Side-chain replacements in an antibody Fv modelled against a Rhizobium DUF982 protein

The surface covered by the binder combined a helical face, bearing both hydrophobic and charged side chains, with a basic loop and the start of the adjoining strand. It belonged to the DUF982 domain-containing protein of Rhizobium sp. Root1220, possibly represented here by a single domain. All structures and binding effects below were computed, and none was measured.

Target sequence: MRWTAPVAIRIGKRSSEFVHGPDEAIFFLEHRWPCNKGAQFEVARRRCVEAINQLEHPETAREAFIAAADEAKVLA

Starting Fv: VH: EVQLQQSGTVLARPGASVKMSCEASGYTFTEQDIHWVKQRPGQGLEWIGAILVRLNVASYIQKFKGKAKLTAVTSTTSVYMELSSLTNEDSAVYYCTLGQSNGAFAYWGQGTLVTVSA VL: EIVLTQSPVTLSVTPGDSVSLSCRASRDVDDYLHWFQQTSHESPRLLIKYANERASGIPSRFSGSGSGTDFTLSINSVETEDFGMYFCQQDEEFSYTFGGGTKLEIK

The predicted pose of the binder on its target:
């Protein structure tokens, strides 16, 4: 499952990475995300799981992931 | 003591599917991902992907999307990997391992040998 | 993807020798580089994490150094149980990759 365009993120000391879909995104949200997790993080987590389970359009999860990345200041 | 116990050797024919298991113990199952690594005979190690057991969702490198399927069963603290459309390239030992902080794999299963032959 | 190149491919030594194994990354991986040992037909064993931190239970004769693109695993006074394969692995990127390995064999 792939987004039409990847999302570039940079977390901590790691180099920027391209995230290509909700399955990759959920991994970053669960295990790499900065500590101050806000409302957009929770929305993005839910939307990505829904997209993986084919209950939501993948591009809706992309929009939510971008909002979470902006909230966490990890958009590259 | 953390342990990952894998299922036994599989002999399969080309085109078939195989499902192998990794049973975890000695830690809180839902707090860590289980990763899978492939090792062909005389070859190095290749990361396949990981399953986030809490959410029962997995991510794979592109090469294994459609080839491997990871699922988790919390009640038995087990993860399963199914390999489909087997070819000789799939003959390997497959390890499950724990990714503390997603990369320093400190705990490994004993491996499951898969042999694909006509 | 990040390619890890290990050298030498094979290293033949006598017990008691000290050796250094090299791992070069195709891109800067900071200190997100780990080392594994695999002896006989057993599962890999984590030796060094984050370039220079020994994993639990690893003897002090193993040490790691480096950052960025060049990394070294050092074994001070090789013992007979140390012969086998050594792999480096990066976790700087999601798509984890391993080096091709260095075989440490008895001379």

Residues were numbered sequentially along each chain, without an antibody numbering scheme. Initially, heavy-chain CDR-H1 and CDR-H2 lay against target I26, E30 and H31, while light-chain CDR-L1 and CDR-L3 followed target K13 to E17. Each round tested one replacement against the reference, the best design up to that point.

1. Heavy-chain L52→S ranked far worse. In CDR-H2, the leucine had rested against target I26, E30 and H31, whereas the serine variant could not be placed on the target with confidence. A small polar side chain probably could not supply the nonpolar cover that leucine gave this stretch of helix.

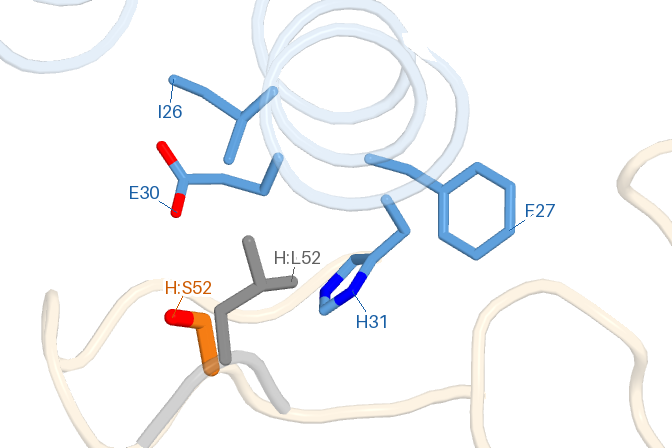
Heavy-chain L52→S, with the old side chain in gray, the new one in orange and target I26, F27, E30 and H31 in blue. The close-ups each come from a single predicted structure, whose polar contacts are dashed; the text counts only contacts that most of the models share.

2. Heavy-chain D33→Q was predicted to destabilize the complex. This CDR-H1 aspartate had packed against target H31 and formed a hydrogen bond with it. No reliable binding geometry emerged for glutamine. An amide can also form hydrogen bonds, so the missing negative charge may have mattered, although the side chain had lengthened as well.

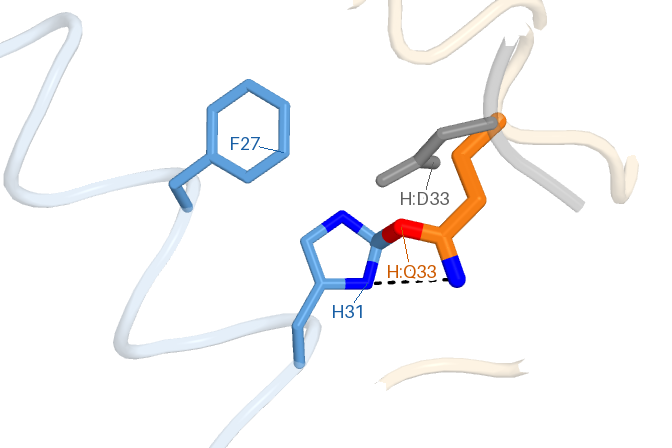
Heavy-chain D33→Q beside target F27 and H31.

3. With light-chain Y96→Q, predicted binding was stronger. The CDR-L3 tyrosine had only grazed target F27 and R32, and glutamine kept just a faint contact with F27. Heavy-chain W47, however, now packed against F27, suggesting that removal of the bulky ring let the target's phenylalanine settle against the Fv. This variant became the reference.

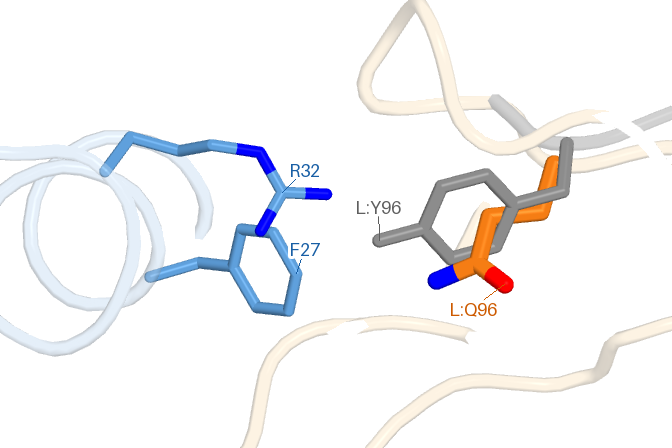
Light-chain Y96→Q beside target F27 and R32.

4. Light-chain R27→I was inferior by the score. Both side chains made only marginal contact with target S15 from CDR-L1, but light-chain E92 lost its hydrogen bond to the S15 side chain. The arginine may have helped position that nearby glutamate in a way that nonpolar isoleucine could not.

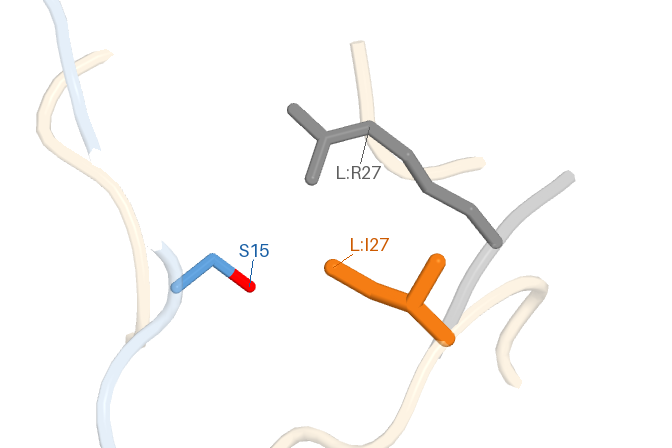
Light-chain R27→I beside target S15.

5. Light-chain Y32→F left predicted affinity essentially unchanged. The CDR-L1 tyrosine had lain against target R14, and phenylalanine kept that contact while also meeting K13. The hydroxyl thus appeared dispensable for packing on these long basic side chains. The reference retained tyrosine.

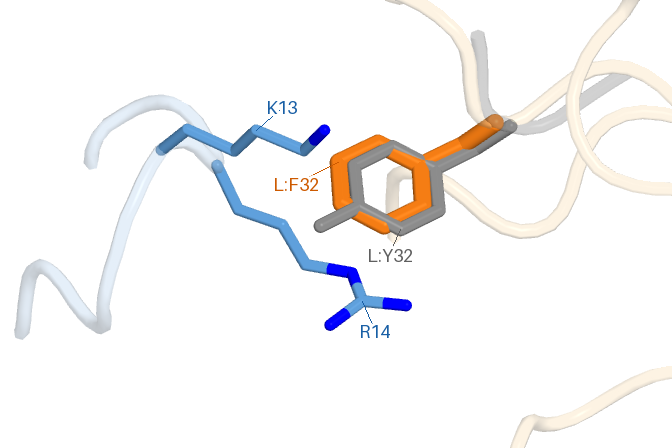
Light-chain Y32→F beside target K13 and R14.

6. Predicted affinity fell with light-chain E92→Y. Like the glutamate in CDR-L3, tyrosine packed on target R14, hydrogen-bonded to it through the main chain, and bonded to both the backbone and side chain of S15. It also added packing on S15, but heavy-chain W47 lost contact with target F27. The large ring may have shifted the fit, or an acid may simply have suited the basic loop better.

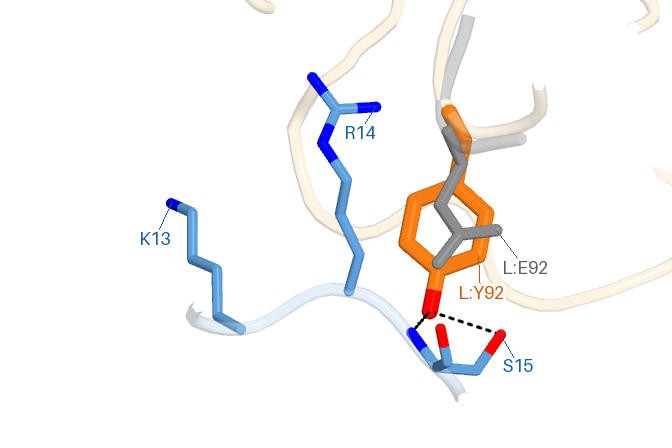
Light-chain E92→Y beside target K13, R14 and S15.

7. Light-chain D91→L gave weaker predicted binding. The main chain at this CDR-L3 position had hydrogen-bonded to target R14 and R32. With leucine only the R14 bond remained, and light-chain E93 no longer packed on target E17. A hydrophobic side chain was probably a poor substitute for an acid so close to arginines.

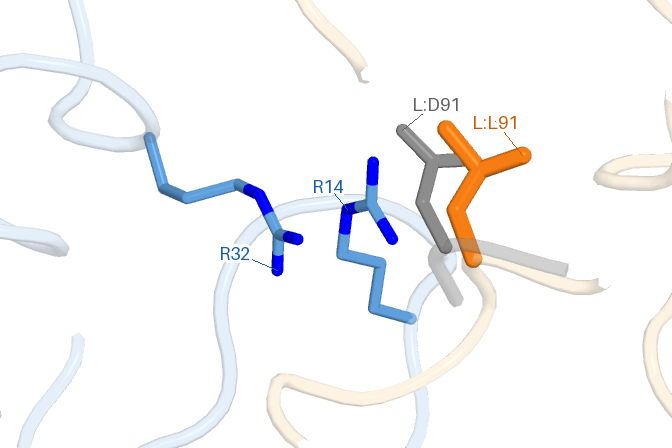
Light-chain D91→L beside target R14 and R32.

8. Heavy-chain L52→E was predicted to destabilize the complex severely. Leucine had covered target I26 and E30 in the reference, and the glutamate variant had no dependable modelled orientation. A carboxylate here would face a hydrophobic side chain and another acid. Together with the serine result, this pointed to a need for nonpolar bulk.

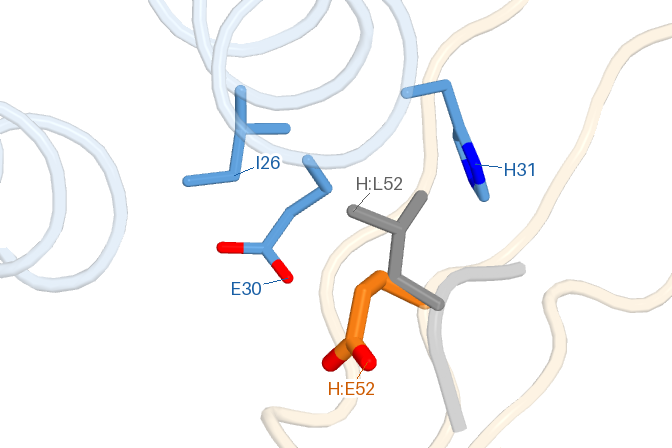
Heavy-chain L52→E, with the variant laid onto the earlier design's pose, beside target I26, E30 and H31.

9. Heavy-chain S101→H ranked about level with the reference. The CDR-H3 serine had just brushed target H31, and histidine made no persistent contact with the target. Light-chain E93 lost its packing on target E17 without evident cost. The position seemed peripheral in this design, and serine was kept.

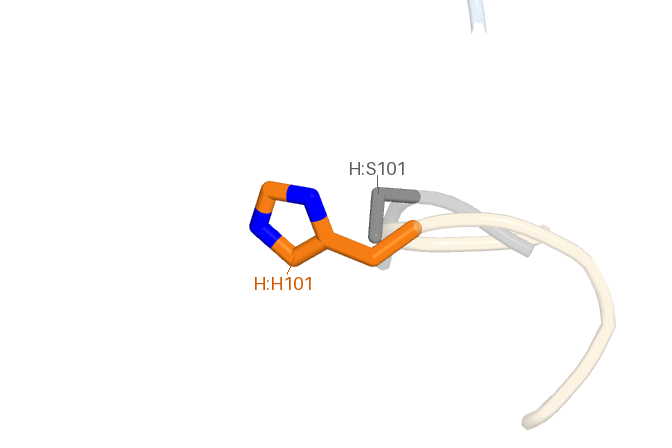
Heavy-chain S101→H, with no target residue close enough to be drawn.

10. Light-chain Y32→M ranked worse. Methionine still packed on target R14, but contacts changed elsewhere. Target F27 left heavy-chain W47 and met heavy-chain D33, A50 and L52, while heavy-chain L55 lost its packing on target R45 and heavy-chain K65 its salt bridge to target D23. Since phenylalanine had been tolerated, a flat aromatic ring against R14 probably held the arrangement better than a flexible chain.

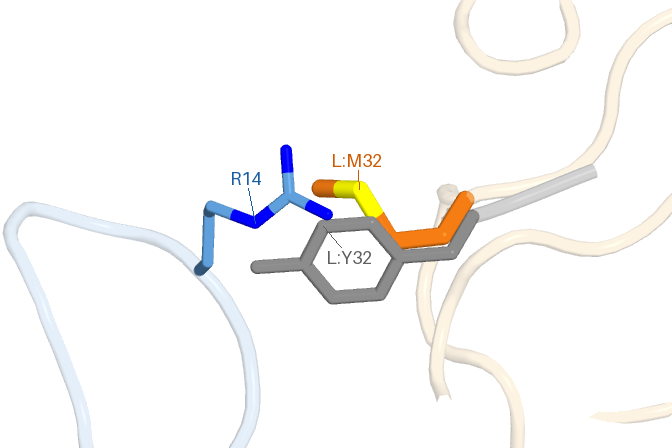
Light-chain Y32→M, with the old binder laid onto the new pose, beside target R14.

11. Heavy-chain A58→N lowered predicted affinity. Alanine and asparagine were both at the very margin of contact with target D23, and the contacts offered no explanation for the decline at this CDR-H2 position.

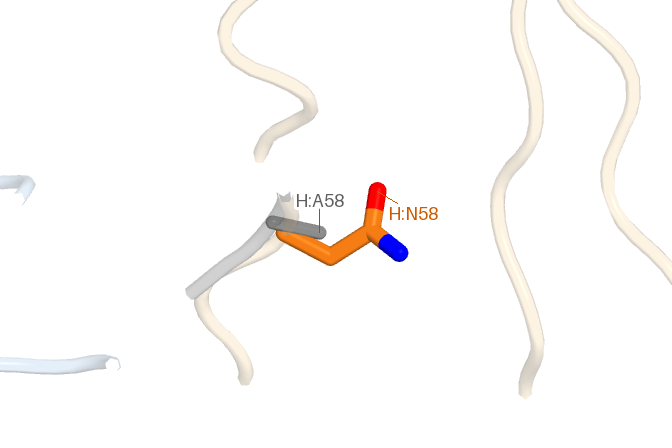
Heavy-chain A58→N, with no target residue near enough to be shown.

12. Light-chain E92→D made no appreciable difference to predicted binding. The shorter acid preserved the hydrogen bonds to target S15 but gave up both the packing and the main-chain bond to R14. Set beside the tyrosine result, this suggested that an acidic side chain of modest size mattered more here than the extent of contact. Glutamate stayed in the reference.

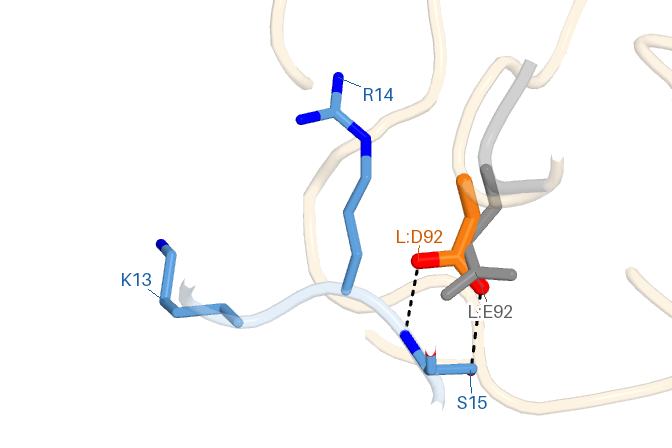
Light-chain E92→D beside target K13, R14 and S15.

13. Light-chain D30→R was predicted to weaken the complex. In the reference, the CDR-L1 aspartate had made only slight contact with target K13. Arginine packed against K13 and hydrogen-bonded to its backbone, but brought a positive charge close to target R14. Repulsion from the basic loop probably outweighed the added contacts.

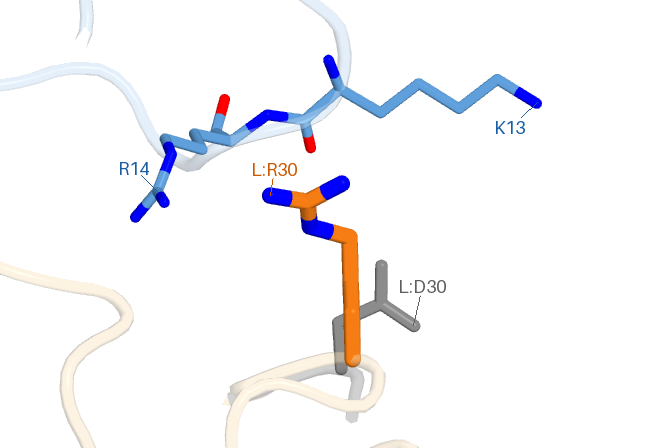
Light-chain D30→R beside target K13 and R14.

14. With light-chain E93→K, predicted affinity rose sharply. The CDR-L3 glutamate had pressed against target E17, placing negative charges side by side. Lysine kept the packing and added hydrogen bonds to target S15 and the backbone of S16. No salt bridge to E17 was seen, so the gain probably came from relieved repulsion and the new hydrogen bonds. The replacement joined light-chain Y96→Q in the reference.

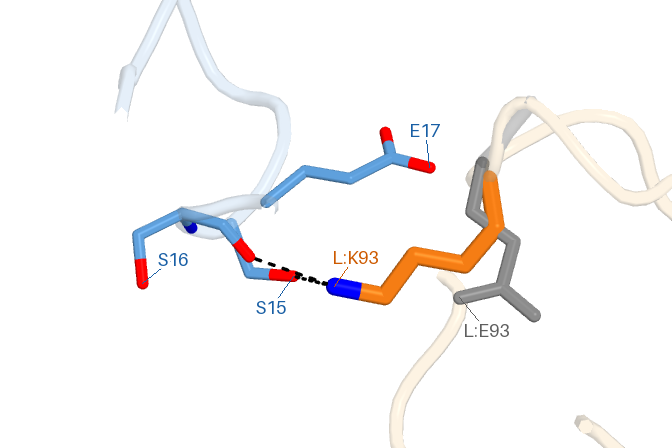
Light-chain E93→K beside target S15, S16 and E17.

15. Heavy-chain D33→E was superior by the score. Glutamate retained the aspartate's packing and hydrogen bond with target H31, and additionally lay against F27 and formed a salt bridge with R32. Heavy-chain A50 and L52 gained packing on F27, and L52 also on H31. In exchange, heavy-chain S59 and K65 lost their hydrogen bond and salt bridge, respectively, to target D23, and light-chain D91 its main-chain bond to R32. Because glutamine, of similar length, had ranked worse, the benefit appeared to require charge and reach together. This variant became the reference.

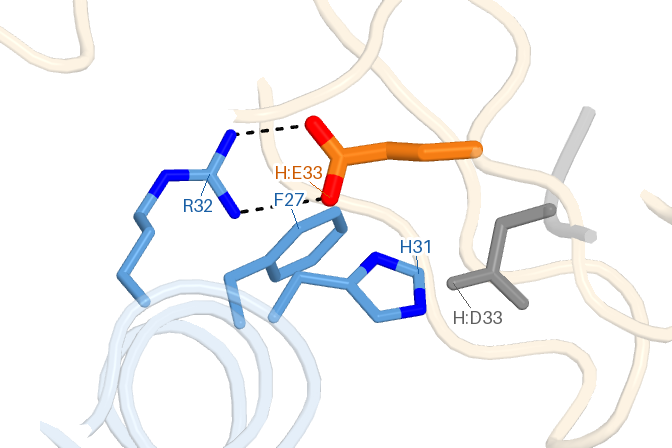
Heavy-chain D33→E beside target F27, H31 and R32.

16. Light-chain D31→E had a roughly neutral effect on predicted binding. Either acid formed a salt bridge from CDR-L1 to target K13. With glutamate, light-chain D30 lost its salt bridge and packing with K13, and light-chain Y32 also lost contact with it. The flexible lysine seemed adequately served by either arrangement, and aspartate was retained.

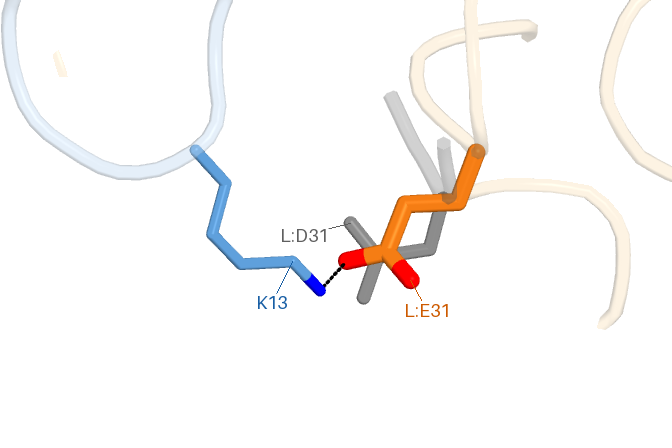
Light-chain D31→E beside target K13.

The best design overall carried light-chain Y96→Q/E93→K and heavy-chain D33→E. It ranked far better than the starting Fv, and its interface was modelled with confidence.

Final Fv: VH: EVQLQQSGTVLARPGASVKMSCEASGYTFTEQEIHWVKQRPGQGLEWIGAILVRLNVASYIQKFKGKAKLTAVTSTTSVYMELSSLTNEDSAVYYCTLGQSNGAFAYWGQGTLVTVSA VL: EIVLTQSPVTLSVTPGDSVSLSCRASRDVDDYLHWFQQTSHESPRLLIKYANERASGIPSRFSGSGSGTDFTLSINSVETEDFGMYFCQQDEKFSQTFGGGTKLEIK

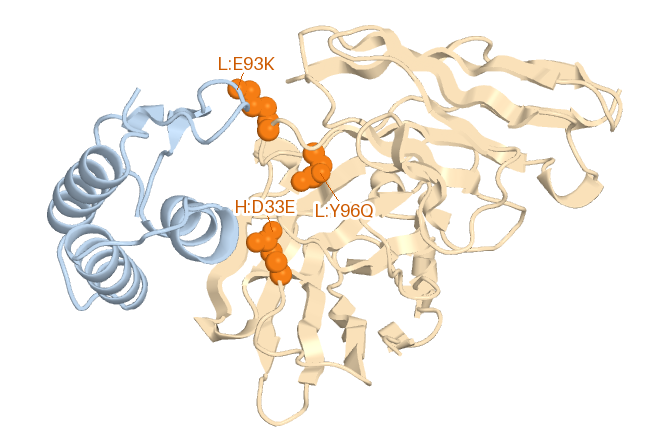
The whole final complex, with the target in pale blue, the binder in pale orange and side chains differing from the start as orange spheres.

On the target's helical face, the predictions favored nonpolar bulk at heavy-chain 52, where leucine covered target I26, F27, E30 and H31, and a long acid at heavy-chain 33 to reach H31 and R32. Glutamine was preferred to tyrosine at light-chain 96, near target F27. Other contacts in the final model went untested, including packing by heavy-chain L55 and V57 on target I26, the salt bridge from heavy-chain R54 to target E30, and packing by light-chain F94 on target F27 and R32.

Along the target's loop, the predictions favored acids at light-chain 30, 31, 91 and 92 and an aromatic ring at light-chain 32, all near target K13 to S15. The preference reversed at light-chain 93, where lysine suited target S15 to E17. They argued against small polar or acidic residues at heavy-chain 52, an amide at heavy-chain 33, bulky uncharged residues at light-chain 91 or 92, and like charges beside target R14 or E17. Even marginal positions were not freely replaceable in the models, as light-chain R27 and heavy-chain A58 showed.